# Fitting a minibinder to the strands of an AAA-type ATPase domain

The starting design is a 63-residue minibinder that sits among the strands of its target, an ATPase AAA-type core domain-containing protein from Actinomycetes.

Target sequence: MEQIGIPLDRRVEGLSGGQRAQVALTLALAKRPELLLLDEPVASLDPLARREFMQVLMGSVADGDTTVLLSSHLLGDLERVCDYLIVLQTAHVQLLGGVDELVSEHKALTGPRRDRTDVAGVAAVIRESHTDKQTTLLVRTDGPILDPAWTVHDVTLEDLVLAYLAYPAPGRAVLGVAK

Starting binder: MRSLRLSDLNMVVFVFRKNKEPIERFVERLEEGKIDEFPFGRFYVYTLDKNGDFVPVDRIEAS

Folding the sequences together gives this model.
């Protein structure tokens, strides 16, 4: 396999946007930062360039001690490689934790229309929606959902992100998953 | 001078880490409204400019 290396003595004007992004990432990591925040680094990249950028990022941080925070609105590619997540709304933390733990702690519940949504096994209702016939909840659980009127579904990372971005935060709950 | 202001954005932040401590410090400073005070080691921020080039940011602002 040909090694992905861009000579540093090349003029960058001959490089694609994806290649320039990889050069900038490499230069930033060479500074050996403790914390590196990348603001929408893949927003202008096509899907292949985005995957290649992420592969370089993951390979580079695996060998070092840098913690990288990467913001993105493009969840699809990132949810397959992400191991930890922060959801911010107006500079406040809405959701924080390891991806596997967060996904395992949340469920989607569907059932006949109900105006009261107190459910045994539910620590918090994050999102609720109703039709004339059906209630759908996205919930954080603290125990099994045993009421047979609810159909319980696993949630995706995208489901969680969308729910928590819309979540009104009257107490600013920081949803800590241990570790 | 280029700055990033978090209060105007809903953000999803994907984290690639070996340690949770830098994340905990980042969140603590953010929740205290002190993210623009550099409370931890070597912290660098990069964003896209108008040409799609990935460039450094001089500061972060919480509000």
């Amino acid at each position: 396999m040909e090694q992905i290396g861009i000579p540093l003595d090349r003029r960058v004007e001959g490089l694609s946007g994806g290649q320039r992004a990889q050069v900038a990432l490499t230069l930033a990591l060479a500074k050996r930062p403790e914390l590196l925040l990348l603001d929408e680094p893949v927003a202008s990249l096509d899907p292949l360039a985005r995957r290649e950028f992420m592969q370089v990022l993951m390979g580079s941080v695996a060998d070092g001690d840098t913690t990288v925070l990467l913001s993105s609105h493009l969840l699809g590619d990132l949810e397959r490689v992400c191991d930890y997540l922060i959801v911010l709304q107006t500079a406040h933390v809405q959701l924080l934790g390891g991806v596997d733990e967060l996904v395992s702690e949340h469920k989607a519940l569907t059932g006949p229309r109900r105006d009261r949504t107190d459910v045994a096994g539910v620590a918090a209702v994050i999102r609720e929606s109703h039709t004339d016939k059906q209630t759908t909840l996205l919930v954080r659980t603290d125990g099994p959902i045993l009421d047979p009127a609810w159909t319980v579904h696993d949630v995706t990372l995208e489901d969680l992100v969308l729910a928590y971005l819309a979540y009104p935060a009257p107490g600013r709950a920081v949803l800590g998953v241990a570790k | 001078m280029r700055s990033l202001r978090l209060s105007d954005l809903n953000m999803v932040v994907f984290v690639f880490r070996k340690n949770k401590e830098p994340i905990e410090r980042f969140v603590e400073r953010l929740e205290e409204g002190k993210i623009d005070e550099f409370p931890f080691g070597r912290f660098y921020v990069y964003t896209l400019d108008k040409n799609g080039d990935f460039v450094p940011v001089d500061r972060i602002e919480a509000s």

The binder's second strand, N10 to F16, forms backbone hydrogen bonds with target strands on either side. Its third strand, F43 to L48, pairs with target L35 to D39, and its helix lies over target L35, L69 and L88. Every structure and binding outcome here is predicted, and none is measured.

Each variant is made from, and compared with, the best design so far, called the baseline. Residues belong to the binder unless marked as the target's.

## The paired strands and their surroundings

Should we expect F16M, Y44D and L48I to leave binding intact, or change it?

Result: Change it, for the worse, in the prediction. F16 lies against the nonpolar target residues M54, L57, M58, V61, L70 and V81, of which methionine packs only against L57 and M58. D44 gives up tyrosine's contacts with target K31 and P33, while position 48 moves from target E40 to P41. Lost packing is a plausible cause, though no single substitution can be blamed.

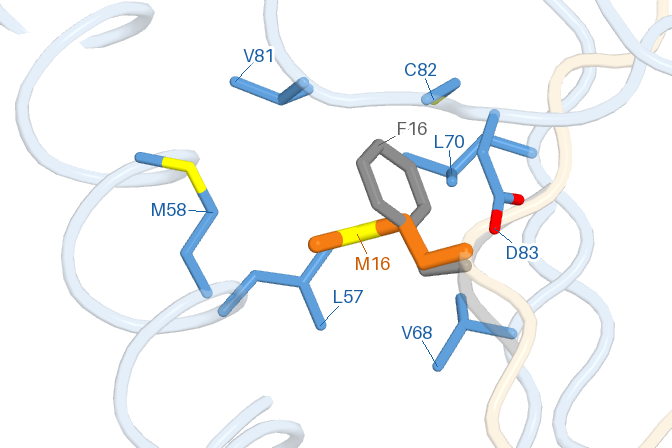
F16M near target L57, M58 and V81, with the old side chain gray, the new one orange and target residues blue. Only one of the repeated predictions is pictured each time, with dashes for its possible hydrogen bonds; the text follows the consensus of the predictions, so the two can differ.

Suppose we swap in F14Y and F16L. Would that be an upgrade?

Result: No, a large predicted downgrade. In the baseline, F14 nestles among target S72, L75, L78, C82 and L85. The variant cannot be placed reliably, so we have no new contacts to read. A hydroxyl may be costly in this mostly nonpolar site, and leucine may underfill the space around position 16.

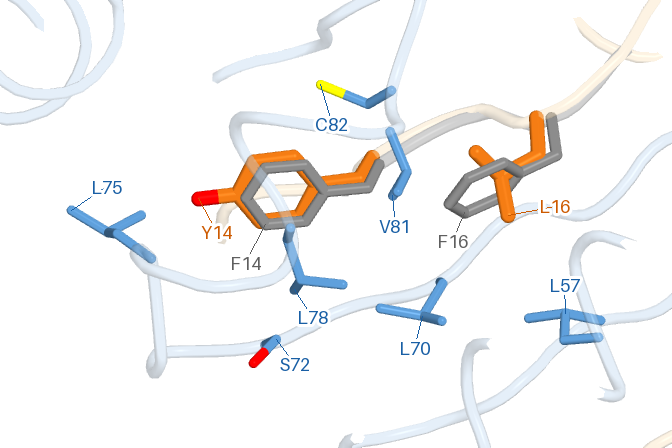
F14Y and F16L among target L57, L70, L75 and L78.

Is binding lower or higher after L4M?

Result: Predicted binding is lower. L4, in the first strand, rests on target D39, whereas methionine finds no lasting partner. The salt bridge from R25 to target E34 also disappears, suggesting that even a conservative substitution can unsettle contacts elsewhere.

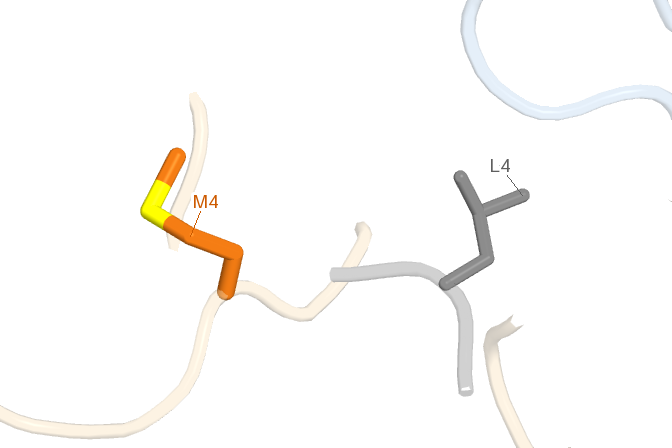
L4M, with the old binder overlaid on the new pose and no target residue near enough to draw.

Do S7R, K20I and F43R improve recognition of the target?

Result: No, modelled recognition worsens. R7, in a loop, reaches target A91, and I20, in the helix, reaches target Y84. Position 43, however, trades packing on target L35 for a hydrogen bond to target S44, and F26 also leaves that leucine. Uncovering this hydrophobic side chain may outweigh the gains.

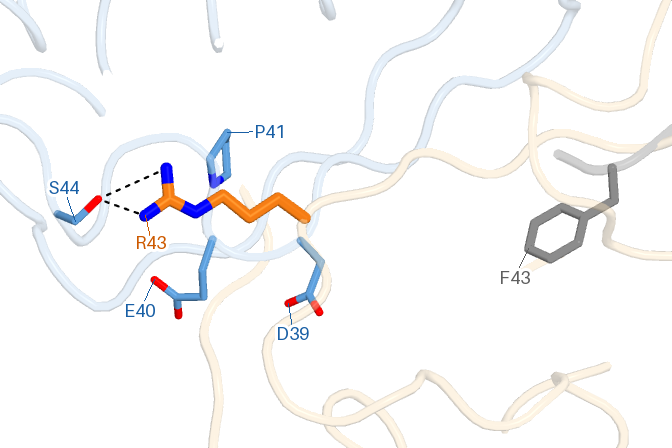
F43R near target D39, E40, P41 and S44, with the old binder overlaid on the new pose.

## The entrance to the second strand and the nearby helix

Would the N10D, M11Y, L30V variant bind less well than the baseline?

Result: Yes, it is predicted to bind less well. D10 loosens from target Q89. Y11 meets target H73 but lacks methionine's packing on target S71 and L88 and its backbone bond to the latter. In the helix, the shorter V30 only grazes target L88 and A91. Any of these losses could contribute.

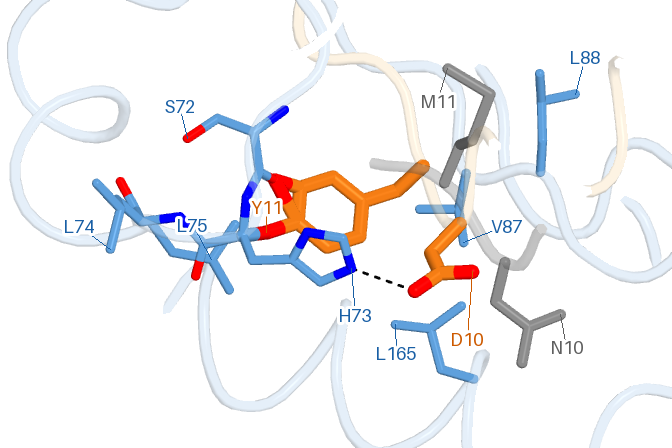
M11Y and N10D near target H73, L88 and L165.

Do L9Q, M11R and F16Y improve binding, or are they a liability?

Result: They are a predicted liability. Loop position 9 remains marginal, and R11 gains a salt bridge to target D39. But the binder shifts, and Y16 retains packing only on target M58 and V61. The added hydroxyl may suit this nonpolar patch poorly.

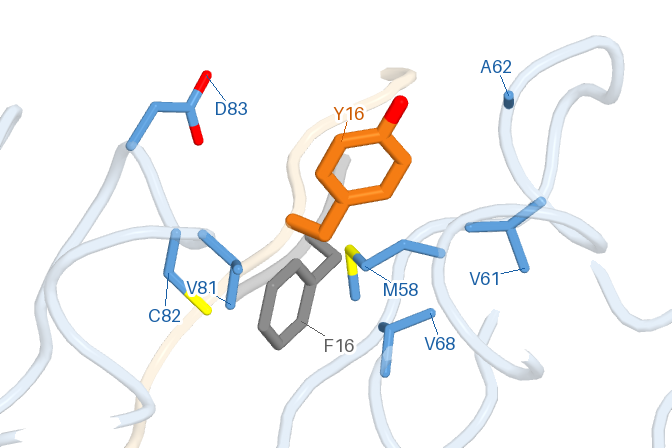
F16Y near target M58, V61, V68 and V81.

Should we expect L30P, F43L and Y44D to leave binding intact?

Result: No, predicted binding changes greatly for the worse. The original side chains cover target L88 and A91, L35, and K31 and P33, respectively. No dependable arrangement emerges for the variant, so contacts cannot explain the result. Proline, which lacks a backbone amide hydrogen, may disrupt the helix.

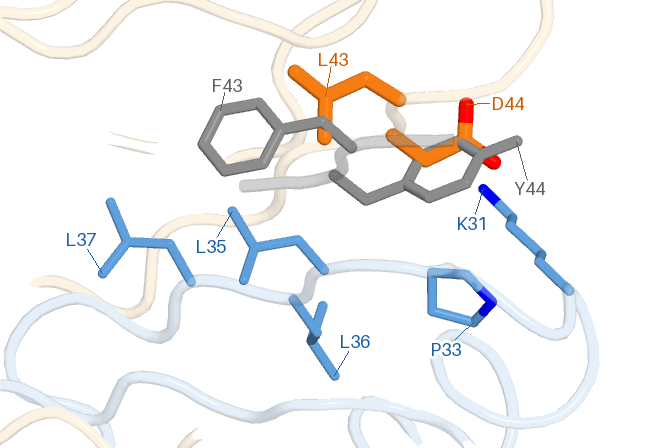
Y44D and F43L near target K31, P33 and L35, with the variant overlaid on the earlier design's pose.

Suppose we put in N10M and M11L. Is that an upgrade?

Result: No, a computed downgrade. Position 10 moves from target Q89 to L165, while L11 loses both the packing and the backbone bond to target L88. K18 also lets go of target A62. This suggests a looser hold at either end of the second strand.

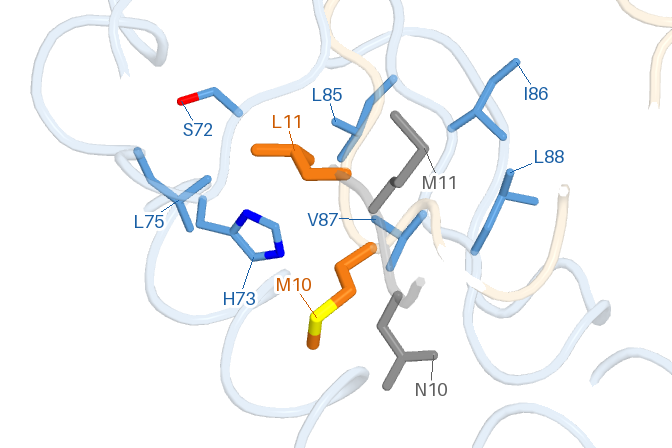
M11L and N10M near target S72, I86, V87 and L88.

Is binding lower or higher after N10I alone?

Result: Lower, as modelled. Asparagine rests against target Q89, but isoleucine merely brushes target H73 and L88. The binder shifts, separating R25 from target E34 and F26 from target L35. Added hydrophobicity seems of little use when the side chain finds nowhere to settle.

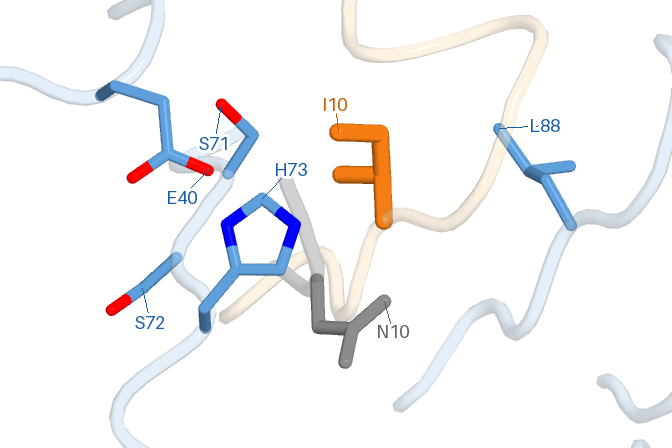
N10I near target E40, H73 and L88, with the old binder overlaid on the new pose.

## The central strand, its exit loop and the outer strands

Do V13F, K18P and Y44D confer improved recognition?

Result: Yes, predicted recognition improves greatly, and all three enter the baseline. F13 keeps the backbone bond to target I86 and the packing on target L69 and L88, and its ring now reaches target L37 and S71. P18 rests on target Y84, giving up lysine's hydrogen bonds to the backbone of target A62 and G64, while R17 takes over the latter. Better filling at position 13 is an attractive explanation, but it is not isolated. D44 loses target K31 and also appears in two poorer variants, so it may simply be a passenger.

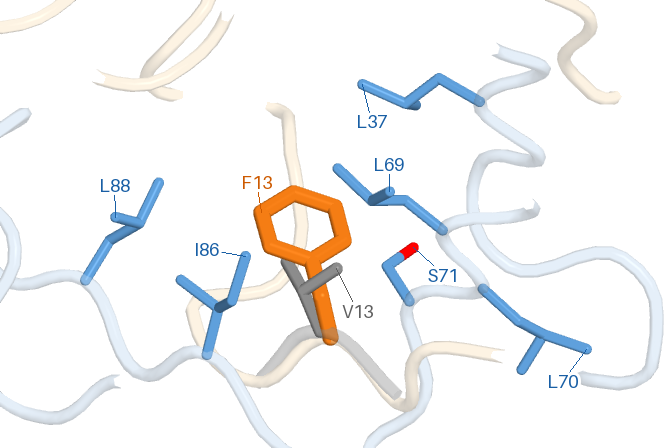
V13F among target L37, L69, S71 and L88.

Would the F16M variant bind less well than this baseline?

Result: Yes, weaker binding is predicted. Methionine preserves the backbone bond to target V68 and still touches target L57, M58, V61 and C82, but loses target M54 and L70. Here the substitution stands alone, which supports the inference that phenylalanine's broad ring fills this site better than a slender chain.

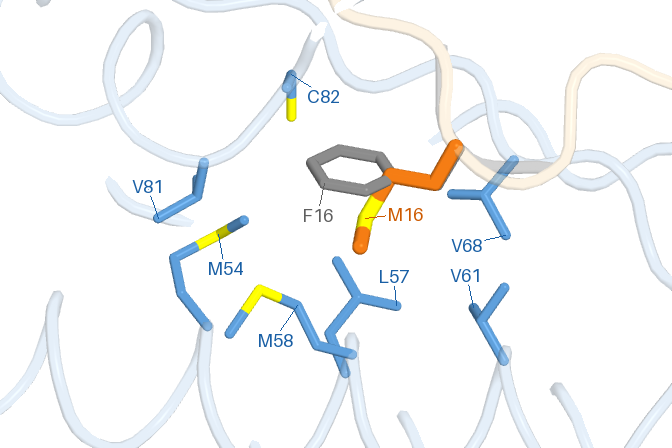
F16M among target M54, L57, M58 and V61.

Is the pair M11Y and Y46E an improvement or a liability?

Result: A liability, by prediction. Y46 packs against target A28 and L36, hydrogen-bonds to target K31, and pairs its backbone with target L37 and D39. E46 loses these and pairs with target E34 and L35, suggesting that the third strand slips out of register. Y11 keeps its backbone bond to target L88, so suspicion falls mainly on the glutamate.

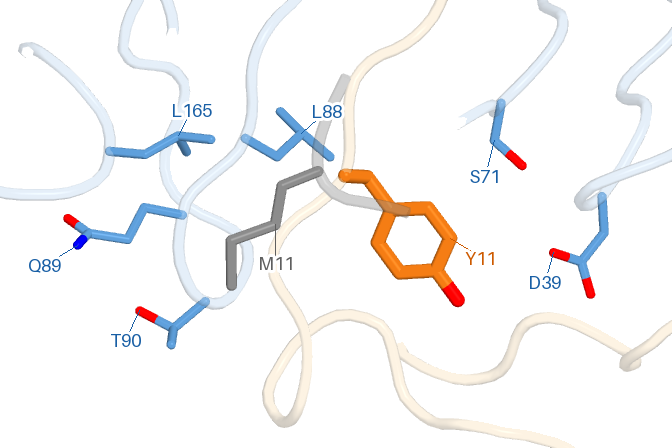
M11Y near target S71, L88, Q89 and L165.

Should we expect R17K and F54L to leave binding intact, or change it?

Result: Change it for the better, according to the prediction, and both are carried forward. K17 keeps arginine's hydrogen bonds to target V61, G64 and T67, while its packing moves from target G64 and D65 to V61. In the fourth strand, L54 holds target A24 and P41 but releases target L38, which Y46 picks up. These modest rearrangements do not clearly explain the gain.

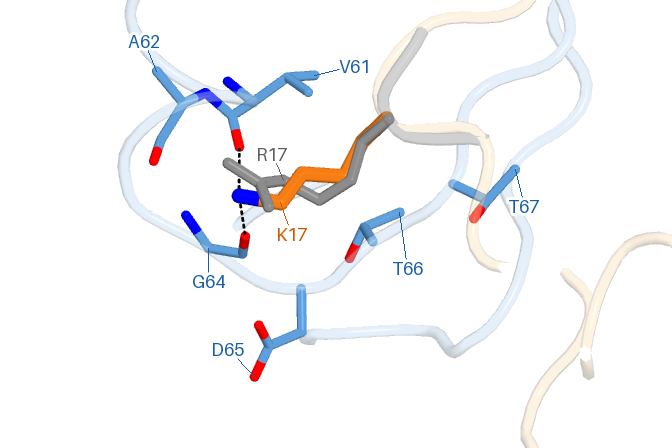
R17K beside target V61, G64, T66 and T67.

## The helix face and the interface rim

Suppose we swap in V12T, I23L and R25S. Would binding get an upgrade?

Result: No, the prediction is more of a wash, and the baseline stays. Threonine, shaped much like valine, keeps the backbone bond to target S72 and packing on target L75 and L85, though not V87. L23 retains target Y84 but loses target T67. S25 abandons the salt bridge to target E34, which appears dispensable in this combination.

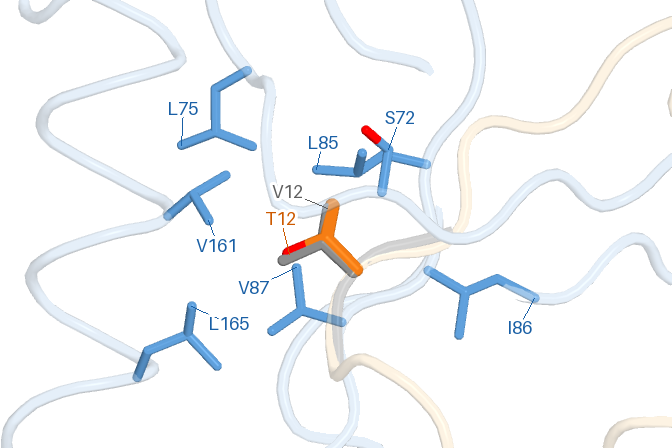
V12T near target S72, L75, L85 and V87.

Is binding lower or higher after L9V, I23V and L48R?

Result: Neither; computed binding is essentially the same, and none is kept. The smaller valines withdraw from their partners, position 9 from target D39 and position 23 from target T67 and Y84. R48 stays against target E40 and adds hydrogen bonds to target S44 and the backbone of target P41. Gains and losses may cancel.

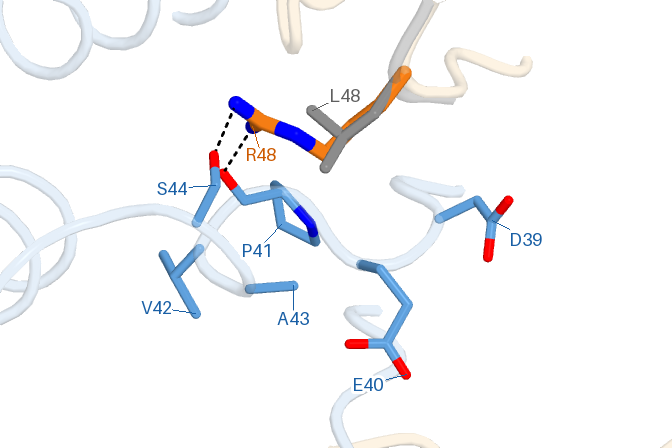
L48R beside target E40, P41 and S44.

Does L30Y confer improved recognition?

Result: No, predicted recognition is about the same, so leucine stays. Tyrosine keeps target L88 and A91, adds target H92, and hydrogen-bonds to the backbone of target Q89 and A91. The extra contacts bring no clear benefit, perhaps because the new bonds only replace bonds to water.

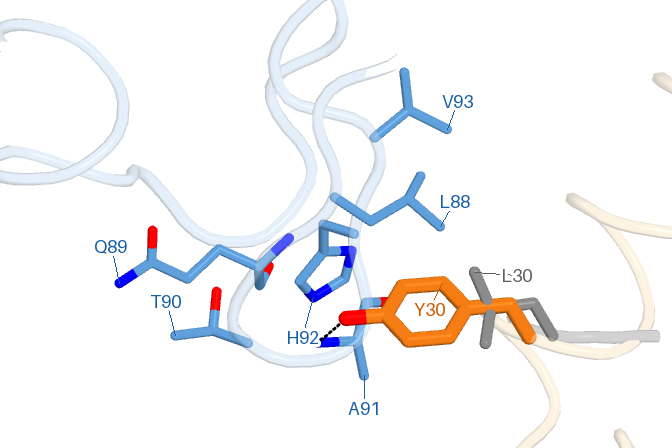
L30Y near target L88, Q89, A91 and H92.

## Side chains along the paired strands

Would a variant with only M11Y bind less well than the baseline?

Result: No, it is predicted to bind better, and it becomes the baseline. Y11 keeps the packing and backbone bond to target L88 but releases target Q89 and L165. N10 leaves target E40 to take up those partners and hydrogen-bonds to the backbone of target T90. The benefit may lie in this rearranged neighbor. The earlier losses involving M11Y probably reflect its companion substitutions or different baselines.

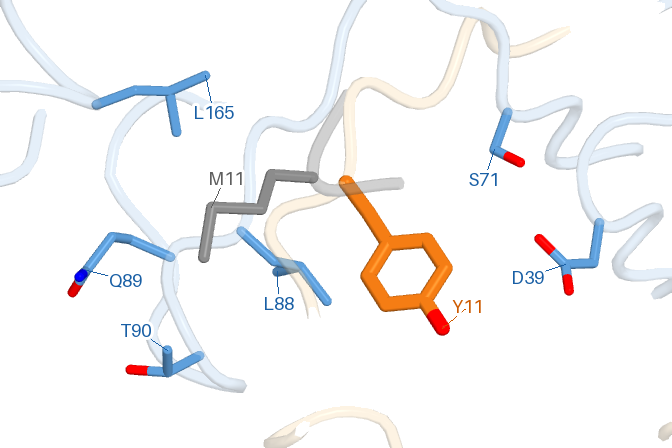
M11Y beside target L88, Q89, T90 and L165.

Do F14L and D44I improve binding, or are they a liability?

Result: They are a predicted liability and are not kept. L14 still touches target L78 and C82 but no longer reaches target S72, L75 and L85. I44 keeps its backbone pairing and adds packing on target K31 and L36. The missing ring at position 14 is the likelier cause, although the two effects are not separated.

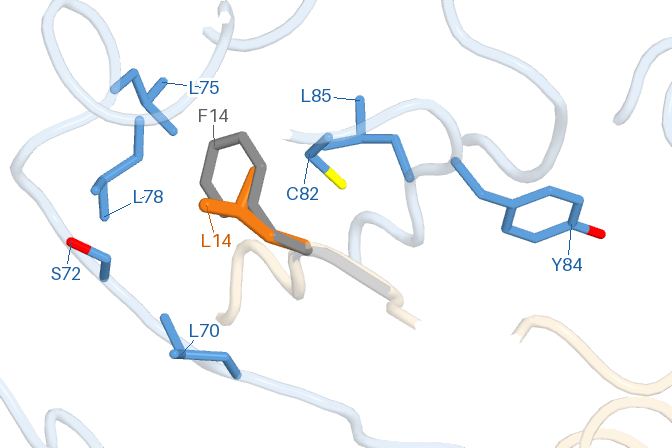
F14L among target S72, L75, L78, C82 and L85.

## The whole interface

The best design carries M11Y, V13F, R17K, K18P, Y44D and F54L. It is predicted to bind far better than the start, and its interface is modelled with confidence.

Final binder: MRSLRLSDLNYVFFVFKPNKEPIERFVERLEEGKIDEFPFGRFDVYTLDKNGDLVPVDRIEAS

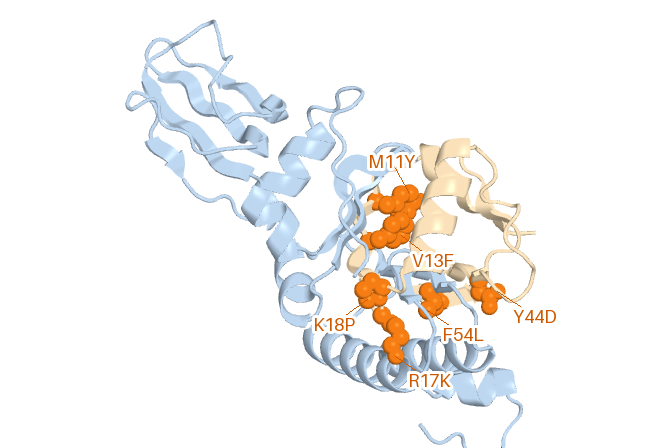
The whole final complex, with the target pale blue, the binder pale orange and side chains that differ from the start as orange spheres.

What does this target want from a binder? The predictions favor strands that pair with its backbone and fill the adjoining nonpolar surfaces with aromatic rings. The most direct evidence supports tyrosine at 11, against target L88, and phenylalanine at 16, against the target helix spanning M54 to V61. Grouped substitutions suggest phenylalanine at 13, 14 and 43, and tyrosine at 46. Asparagine is preferred at 10 and leucine at 4, while K17, P18, D44 and L54 succeed in combination without proven individual benefit.

Positions 12, 23, 25 and 48 tolerate some change, and position 30 accepts tyrosine. The predictions argue against smaller or hydroxyl-bearing side chains at 14 and 16, charged replacements for the rings at 43 and 46, proline at 30, and substitutions that disturb strand pairing.